# Side-chain replacements in a minibinder against the Der KH-like domain

The binder covers a sheet of hydrophobic and small polar side chains, bordered by arginines and a helix, on the KH-like domain of the GTPase Der from Mycobacterium bovis.

Target sequence: TRIATGPLNTWLTEVTAATPPPVRGGKQPRILFATQATARPPTFVLFTTGFLEAGYRRFLERRLRETFGFDGSPIRVNVRVRE

Starting binder, a helical protein of 94 residues: SPQEARAEDLQAVVAITKEYVADLLAGAKFTAAQAKHFLDNSKELVEDVEQEVAKAEKMKGEFAGEILQALKEMLELAKMMVEFFKETYERLLQ

Predicted starting complex, target first:
Amino acid sequence: TRIATGPLNTWLTEVTAATPPPVRGGKQPRILFATQATARPPTFVLFTTGFLEAGYRRFLERRLRETFGFDGSPIRVNVRVRE
Amino acid sequence: SPQEARAEDLQAVVAITKEYVADLLAGAKFTAAQAKHFLDNSKELVEDVEQEVAKAEKMKGEFAGEILQALKEMLELAKMMVEFFKETYERLLQ
Repeated sequence: TRIATGPLNTWLTEVTAATPPPVRGGKQPRILFATQATARPPTFVLFTTGFLEAGYRRFLERRLRETFGFDGSPIRVNVRVRE
Repeated sequence: SPQEARAEDLQAVVAITKEYVADLLAGAKFTAAQAKHFLDNSKELVEDVEQEVAKAEKMKGEFAGEILQALKEMLELAKMMVEFFKETYERLLQ
């Protein structure tokens, strides 16, 4: 199953507004853009302004699974952090 | 190898982003708040990708050329996203 990029980014906007990533080094990372790069295994690439804490990445994985129905499948979330 | 994996990931992202931009241009609809949000994010994405292009121009290795090309394509796509959301937001404010 592949999630279209438009719905994915709209969904991420809502998720991060409701549950923002933890502040790190005085800054809250933001997710600028996301795509599902592959379908098997489902791999999501996120462009962010900062590091996403591991617990937050696991949170996103759970929410992706719950929302889009990746039952039992491993999900990979690759984060592209601006340096 | 990490460089090879990065090239593959970027090439996949570029392909999917091309489809996304085509969908936007075909008539995707947004609220004014959404258009503003995605405009702001797209502008920062352009800045991020510009920095990545600059770094890739100095990169060495077997897959450096593929990474640079993918990033240049991503940059053009991000600029198209900026233009689309800018025009969309301005139209919705009128």

All structures and binding effects here come from computed models, not from measurements. Every replacement is made in the binder.

## Trial 1: lysine in place of Val13

Problem: How does a positive charge fare at this helix 1 position?

Solution: Predicted affinity falls. Val13 rests against target Val45 and Phe47, whereas lysine finds no lasting partner and the binder sits differently. Charge probably suits this hydrophobic patch poorly.

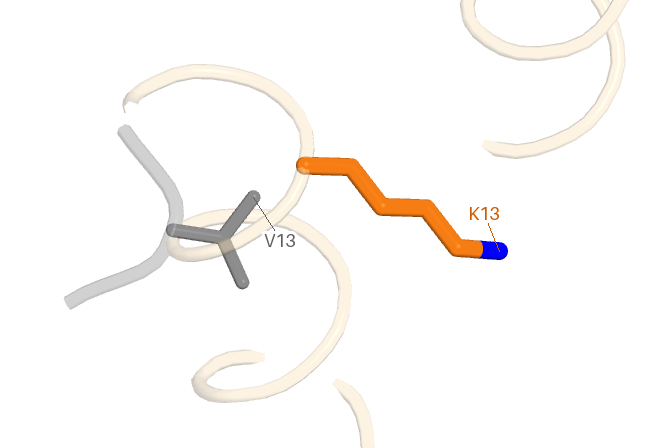
Lysine in place of Val13, with the old binder superimposed on the new pose: old side chains are gray, new ones orange and target residues blue, though none is near enough here. The close-ups each come from a single predicted structure, whose polar contacts are dashed; the text counts only contacts that most of the models share.

## Trial 2: valine in place of Tyr20, lysine in place of Asp48

Problem: What follows from removing a ring and reversing a charge?

Solution: The variant ranks far lower, with no reliable binding arrangement. Tyr20 covers target Thr5, Gly6 and Phe33, while Asp48 pairs with target Arg82. Lost packing and charge repulsion could both contribute.

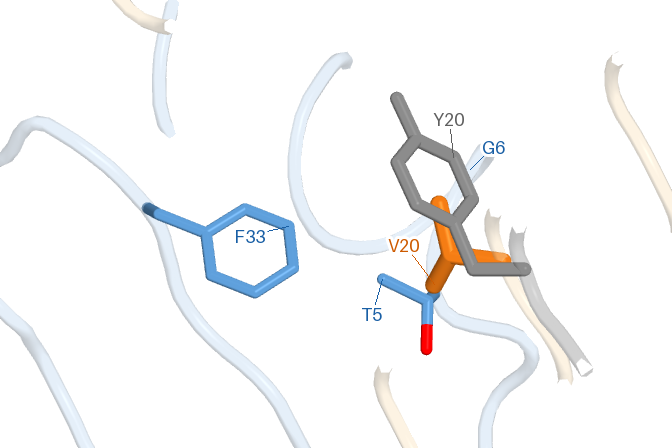
Valine in place of Tyr20, overlaid on the earlier pose beside target Thr5, Gly6 and Phe33.

## Trial 3: glutamine in place of Asp9, leucine in place of Val13, tryptophan in place of Thr17

Problem: How do larger side chains fare along helix 1?

Solution: Predicted affinity falls sharply, and the binder's placement becomes uncertain. Asp9 hydrogen-bonds to target Asn78, Val13 meets the hydrophobic patch, and Thr17 touches target Phe33. Added bulk may crowd the sheet.

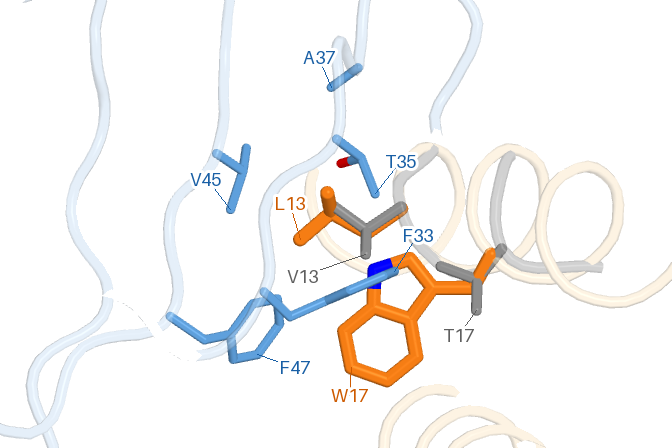
Leucine and tryptophan in place of Val13 and Thr17, overlaid on the earlier pose near target Phe33, Val45 and Phe47.

## Trial 4: isoleucine in place of Val13, lysine in place of Leu75

Problem: What do an extra carbon and a new charge do?

Solution: They come out far behind in the prediction, without dependable docking. Isoleucine might crowd target Val45 and Phe47. Leu75, in helix 3, has no regular target partner, so lysine might instead disturb the binder's fold.

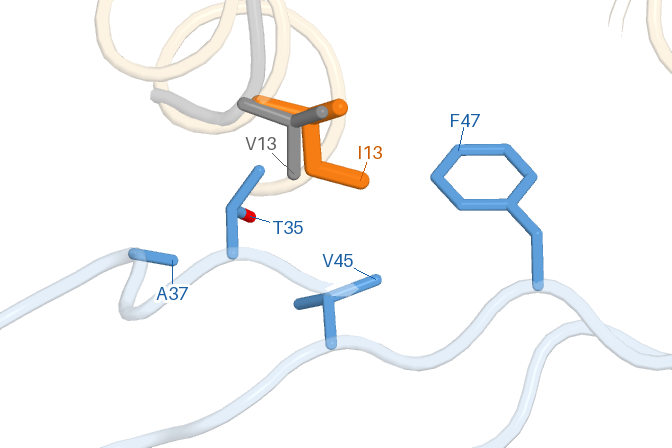
Isoleucine in place of Val13, overlaid on the earlier pose near target Val45 and Phe47.

## Trial 5: tyrosine in place of Phe38

Problem: What does adding a hydroxyl in helix 2 do?

Solution: It is predicted to be strongly deleterious. Phenylalanine lies against target Asn9, while tyrosine only grazes that helix, and salt bridges to target Arg80 and Arg82 disappear. The hydroxyl may nudge the binder out of position.

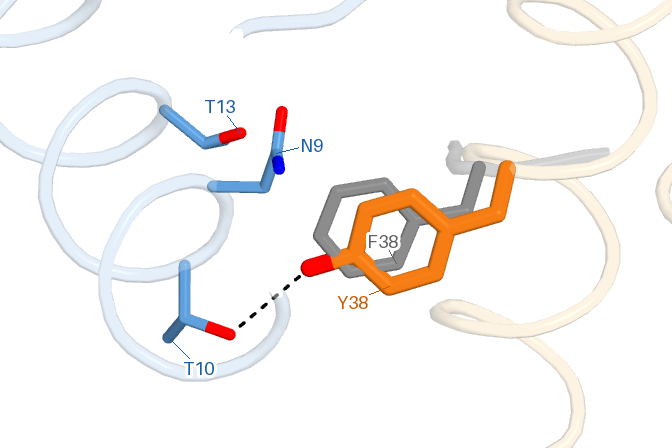
Tyrosine in place of Phe38, beside target Asn9, Thr10 and Thr13.

## Trial 6: serine in place of Glu52

Problem: How does a small, neutral residue compare with this helix 2 acid?

Solution: It ranks higher and becomes the running best. Glu52's salt bridge to target Arg80 is lost and serine makes no persistent contact, so the contacts do not explain the gain.

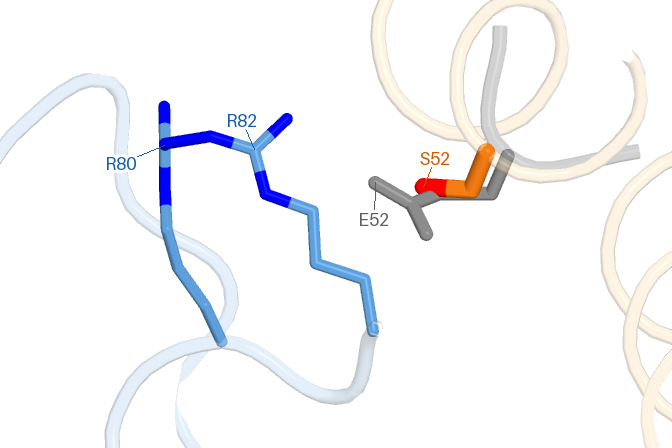
Serine in place of Glu52, near target Arg80 and Arg82.

## Trial 7: tryptophan in place of Ile16, arginine in place of Thr17

Problem: How do two large neighbors fare in helix 1?

Solution: This is a far poorer predicted binder, with no trustworthy placement. The original residues lie against target Thr35 and Phe33, respectively, where room is probably limited.

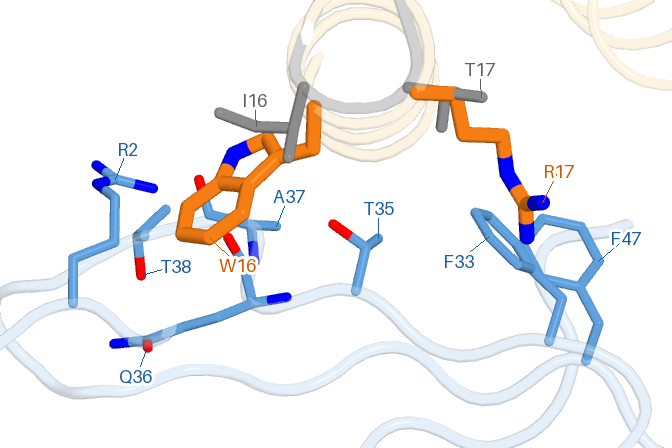
Tryptophan and arginine in place of Ile16 and Thr17, overlaid on the earlier pose near target Phe33 and Thr35.

## Trial 8: leucine in place of Tyr20, tryptophan in place of both Asn41 and Met81

Problem: What does redistributing aromatic rings across the helices do?

Solution: Predicted affinity falls steeply, leaving the docking uncertain. Tyr20 and Met81 contact target Phe33, and Asn41 contacts target Leu32. Losing one ring and accommodating two others may spoil this fit.

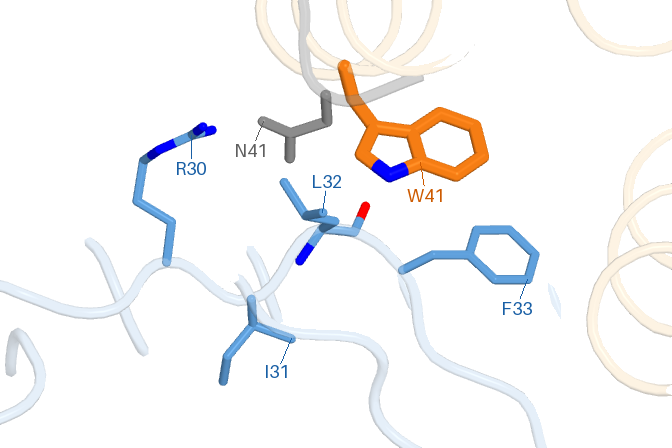
Tryptophan in place of Asn41, near target Arg30, Ile31, Leu32 and Phe33.

## Trial 9: histidine in place of Ile16, valine in place of Tyr20, phenylalanine in place of Glu44

Problem: How do these changes in shape and polarity rank?

Solution: Far lower, and no convincing complex emerges. The replacements alter packing against target Thr35, remove the ring beside target Phe33 and eliminate an acid paired with target Arg30. Their effects cannot be separated.

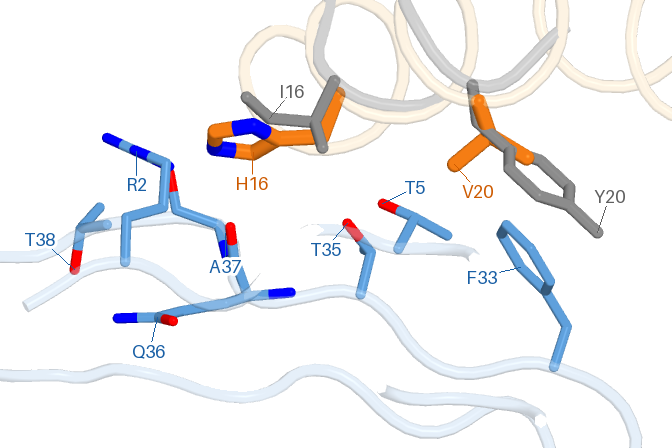
Histidine and valine in place of Ile16 and Tyr20, overlaid on the earlier pose near target Thr5, Phe33 and Thr35.

## Trial 10: aspartate in place of Arg6, glutamate in place of Ser52

Problem: What happens when helices 1 and 2 each gain an acid?

Solution: Predicted affinity rises, and both are carried forward. Arg6 only brushes target Glu83, whereas Asp6 and Glu52 both form salt bridges with target Arg80. Binder Glu47 also pairs with target Arg82. Only Asp6 distinguishes this design from the start, suggesting that complementing Arg80 from position 6 helps.

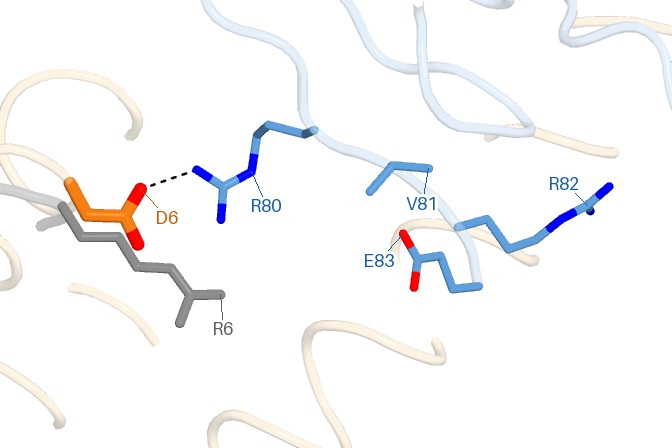
Aspartate in place of Arg6, near target Arg80 and Glu83.

## Trial 11: glutamine in place of Leu10, leucine in place of Glu44, serine in place of Glu52

Problem: How does removing two acids fare alongside a polar position 10?

Solution: The variant ranks lower. Leu44 still touches target Leu32 but cannot form salt bridges with target Arg30 and Arg82. Gln10 and Ser52 scarcely reach target Arg80, and Asp6 loses its bridge. Reduced charge pairing may contribute, although Ser52 alone ranks higher in trial 6.

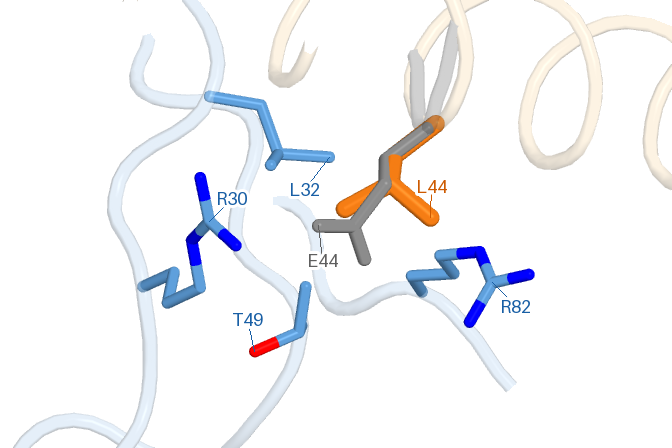
Leucine in place of Glu44, near target Arg30, Leu32 and Arg82.

## Trial 12: leucine in place of both Asp9 and Asp48, alanine in place of Ile16

Problem: What follows when two acids turn hydrophobic and position 16 shrinks?

Solution: The trio comes out ahead in the prediction and joins the running best. Position 9 trades a hydrogen bond for packing against target Val45 and Asn78. Position 48 gives up polar bonds to target Arg82 but nestles against it and target Phe47 and Val81. Ala16 still touches target Thr35. Broader hydrophobic coverage plausibly helps, though no replacement is tested alone.

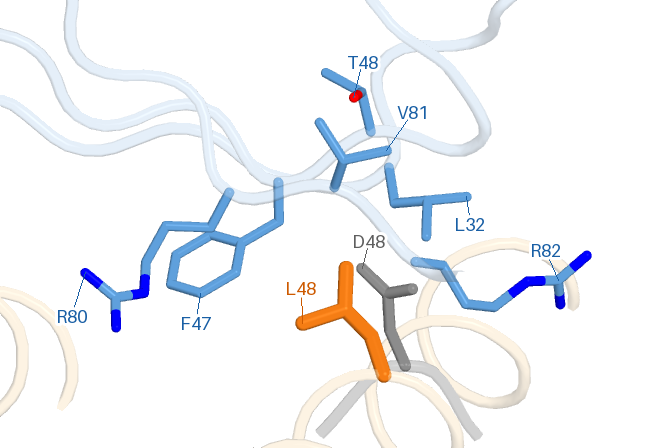
Leucine in place of Asp48, near target Phe47, Val81 and Arg82.

## Trial 13: methionine in place of Leu10, glycine in place of Lys55

Problem: What do a flexible side chain and a deleted one change?

Solution: Together they are predicted to be neutral. Methionine preserves packing against target Arg80. Lys55's salt bridge to target Glu83 disappears and seems dispensable here.

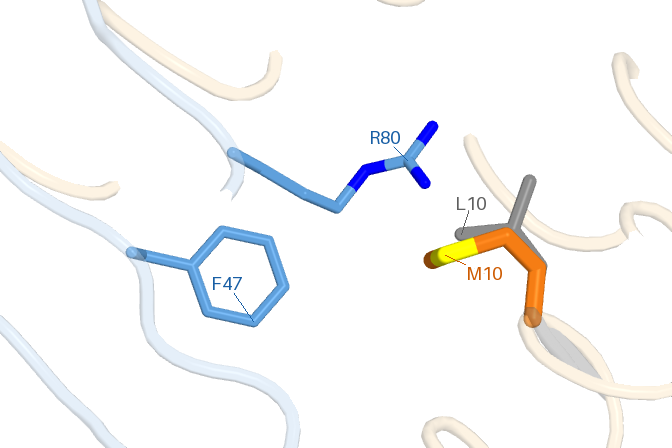
Methionine in place of Leu10, near target Phe47 and Arg80.

## Trial 14: alanine in place of Leu10, aspartate in place of Glu52

Problem: How do two shorter side chains fare?

Solution: Predicted affinity holds about level. Target Arg80 loses its contacts with binder positions 6 and 10, but keeps a salt bridge through Asp52, which may suffice.

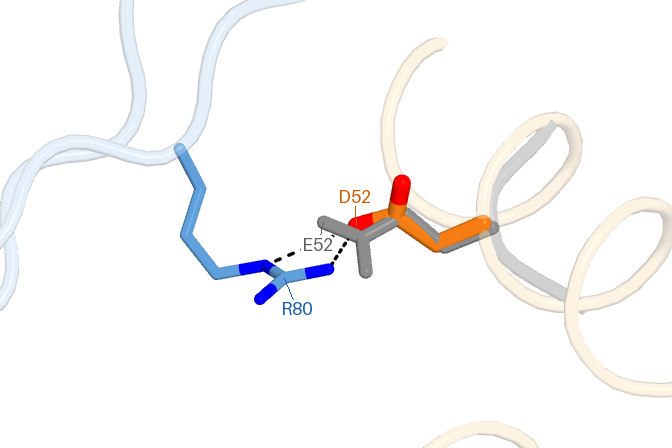
Aspartate in place of Glu52, beside target Arg80.

## Trial 15: glutamine in place of Met81

Problem: What does an amide do here in helix 3?

Solution: The ranking hardly moves. Contact with target Phe33 fades, while binder His37 gains a hydrogen bond to target Thr13, possibly compensating.

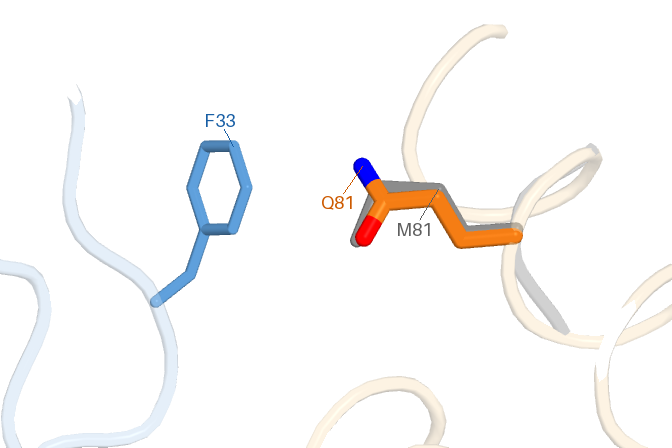
Glutamine in place of Met81, beside target Phe33.

## Trial 16: tryptophan in place of Met74

Problem: How does a large ring fare here in helix 3?

Solution: It gives a poorer predicted binder. Both side chains reach target Phe33 and Phe47, but with tryptophan, binder Thr17 loses contact with Phe33. The ring may displace neighboring packing.

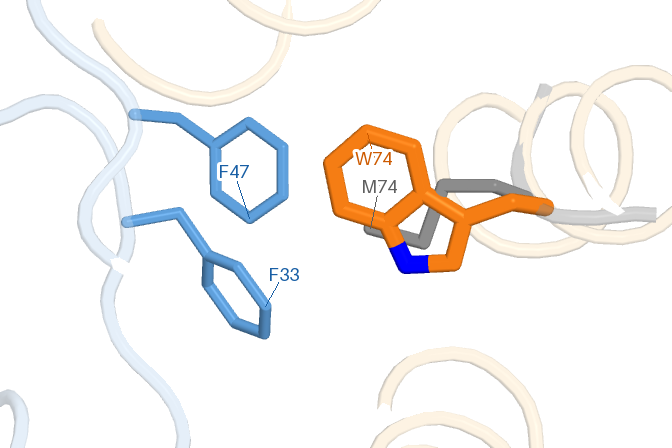
Tryptophan in place of Met74, beside target Phe33 and Phe47.

## Trial 17: tyrosine in place of Glu44, aspartate in place of Glu47

Problem: What do a ring and a shorter acid do in helix 2?

Solution: The prediction is roughly a tie. Tyr44 lies against target Leu32 and Arg82, perhaps offsetting two lost salt bridges, while Asp47 keeps its pairing with Arg82.

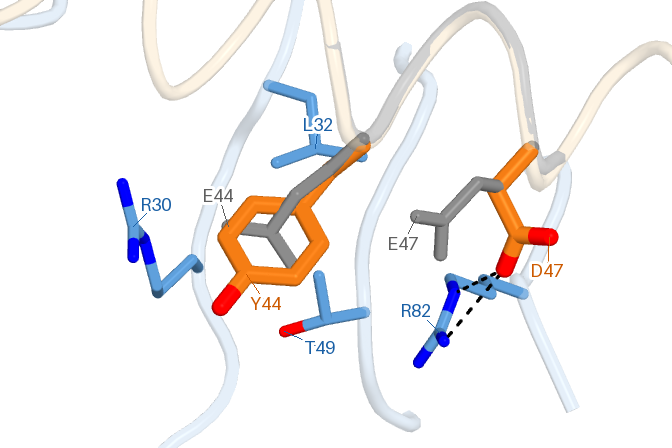
Tyrosine and aspartate in place of Glu44 and Glu47, near target Arg30, Leu32 and Arg82.

## Trial 18: tryptophan in place of His37

Problem: What does enlarging this helix 2 ring do?

Solution: It is predicted to be neutral. Either ring rests on target Thr13, which binder Phe38 now also touches. This edge apparently has room.

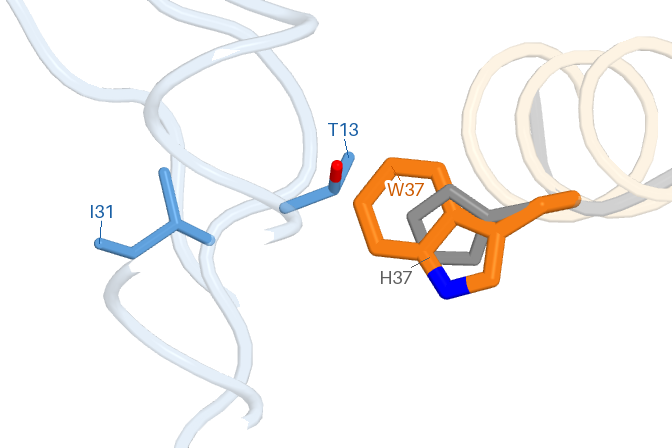
Tryptophan in place of His37, near target Thr13 and Ile31.

## What the target wants

The overall best comes from trial 12 and ranks far above the start, carrying Asp6, Leu9, Ala16 and Leu48 in a confidently modelled interface.

Final binder: SPQEADAELLQAVVAATKEYVADLLAGAKFTAAQAKHFLDNSKELVELVEQEVAKAEKMKGEFAGEILQALKEMLELAKMMVEFFKETYERLLQ

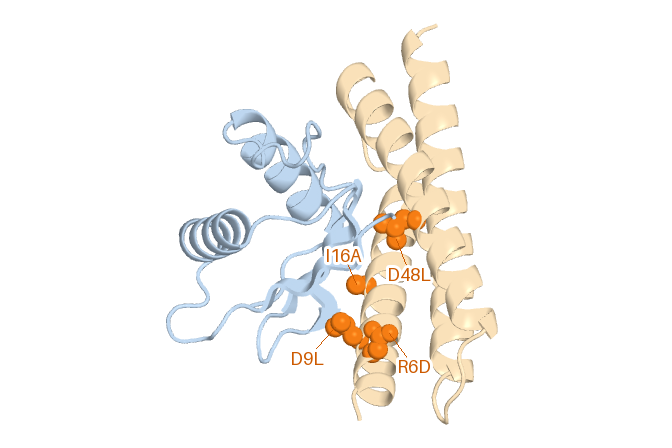
The final complex, with the target pale blue, the binder pale orange and side chains differing from the start as orange spheres.

The predictions favor modestly sized side chains over target Phe33, Thr35, Val45 and Phe47: binder Val13, Ala16, Thr17, Leu45 and Met74, extended by hydrophobic Leu9 and Leu48. They favor keeping binder Tyr20 and Phe38 against the target's helix, and acids near its arginines, notably at position 6, although not every salt bridge helps.

Binder positions 10, 37, 44, 55 and 81 tolerate some variation. The predictions argue against lysine at 13, tyrosine at 38 and tryptophan at 74, and, from combined replacements only, against bulky residues at 16 and 17 or losing the ring at 20.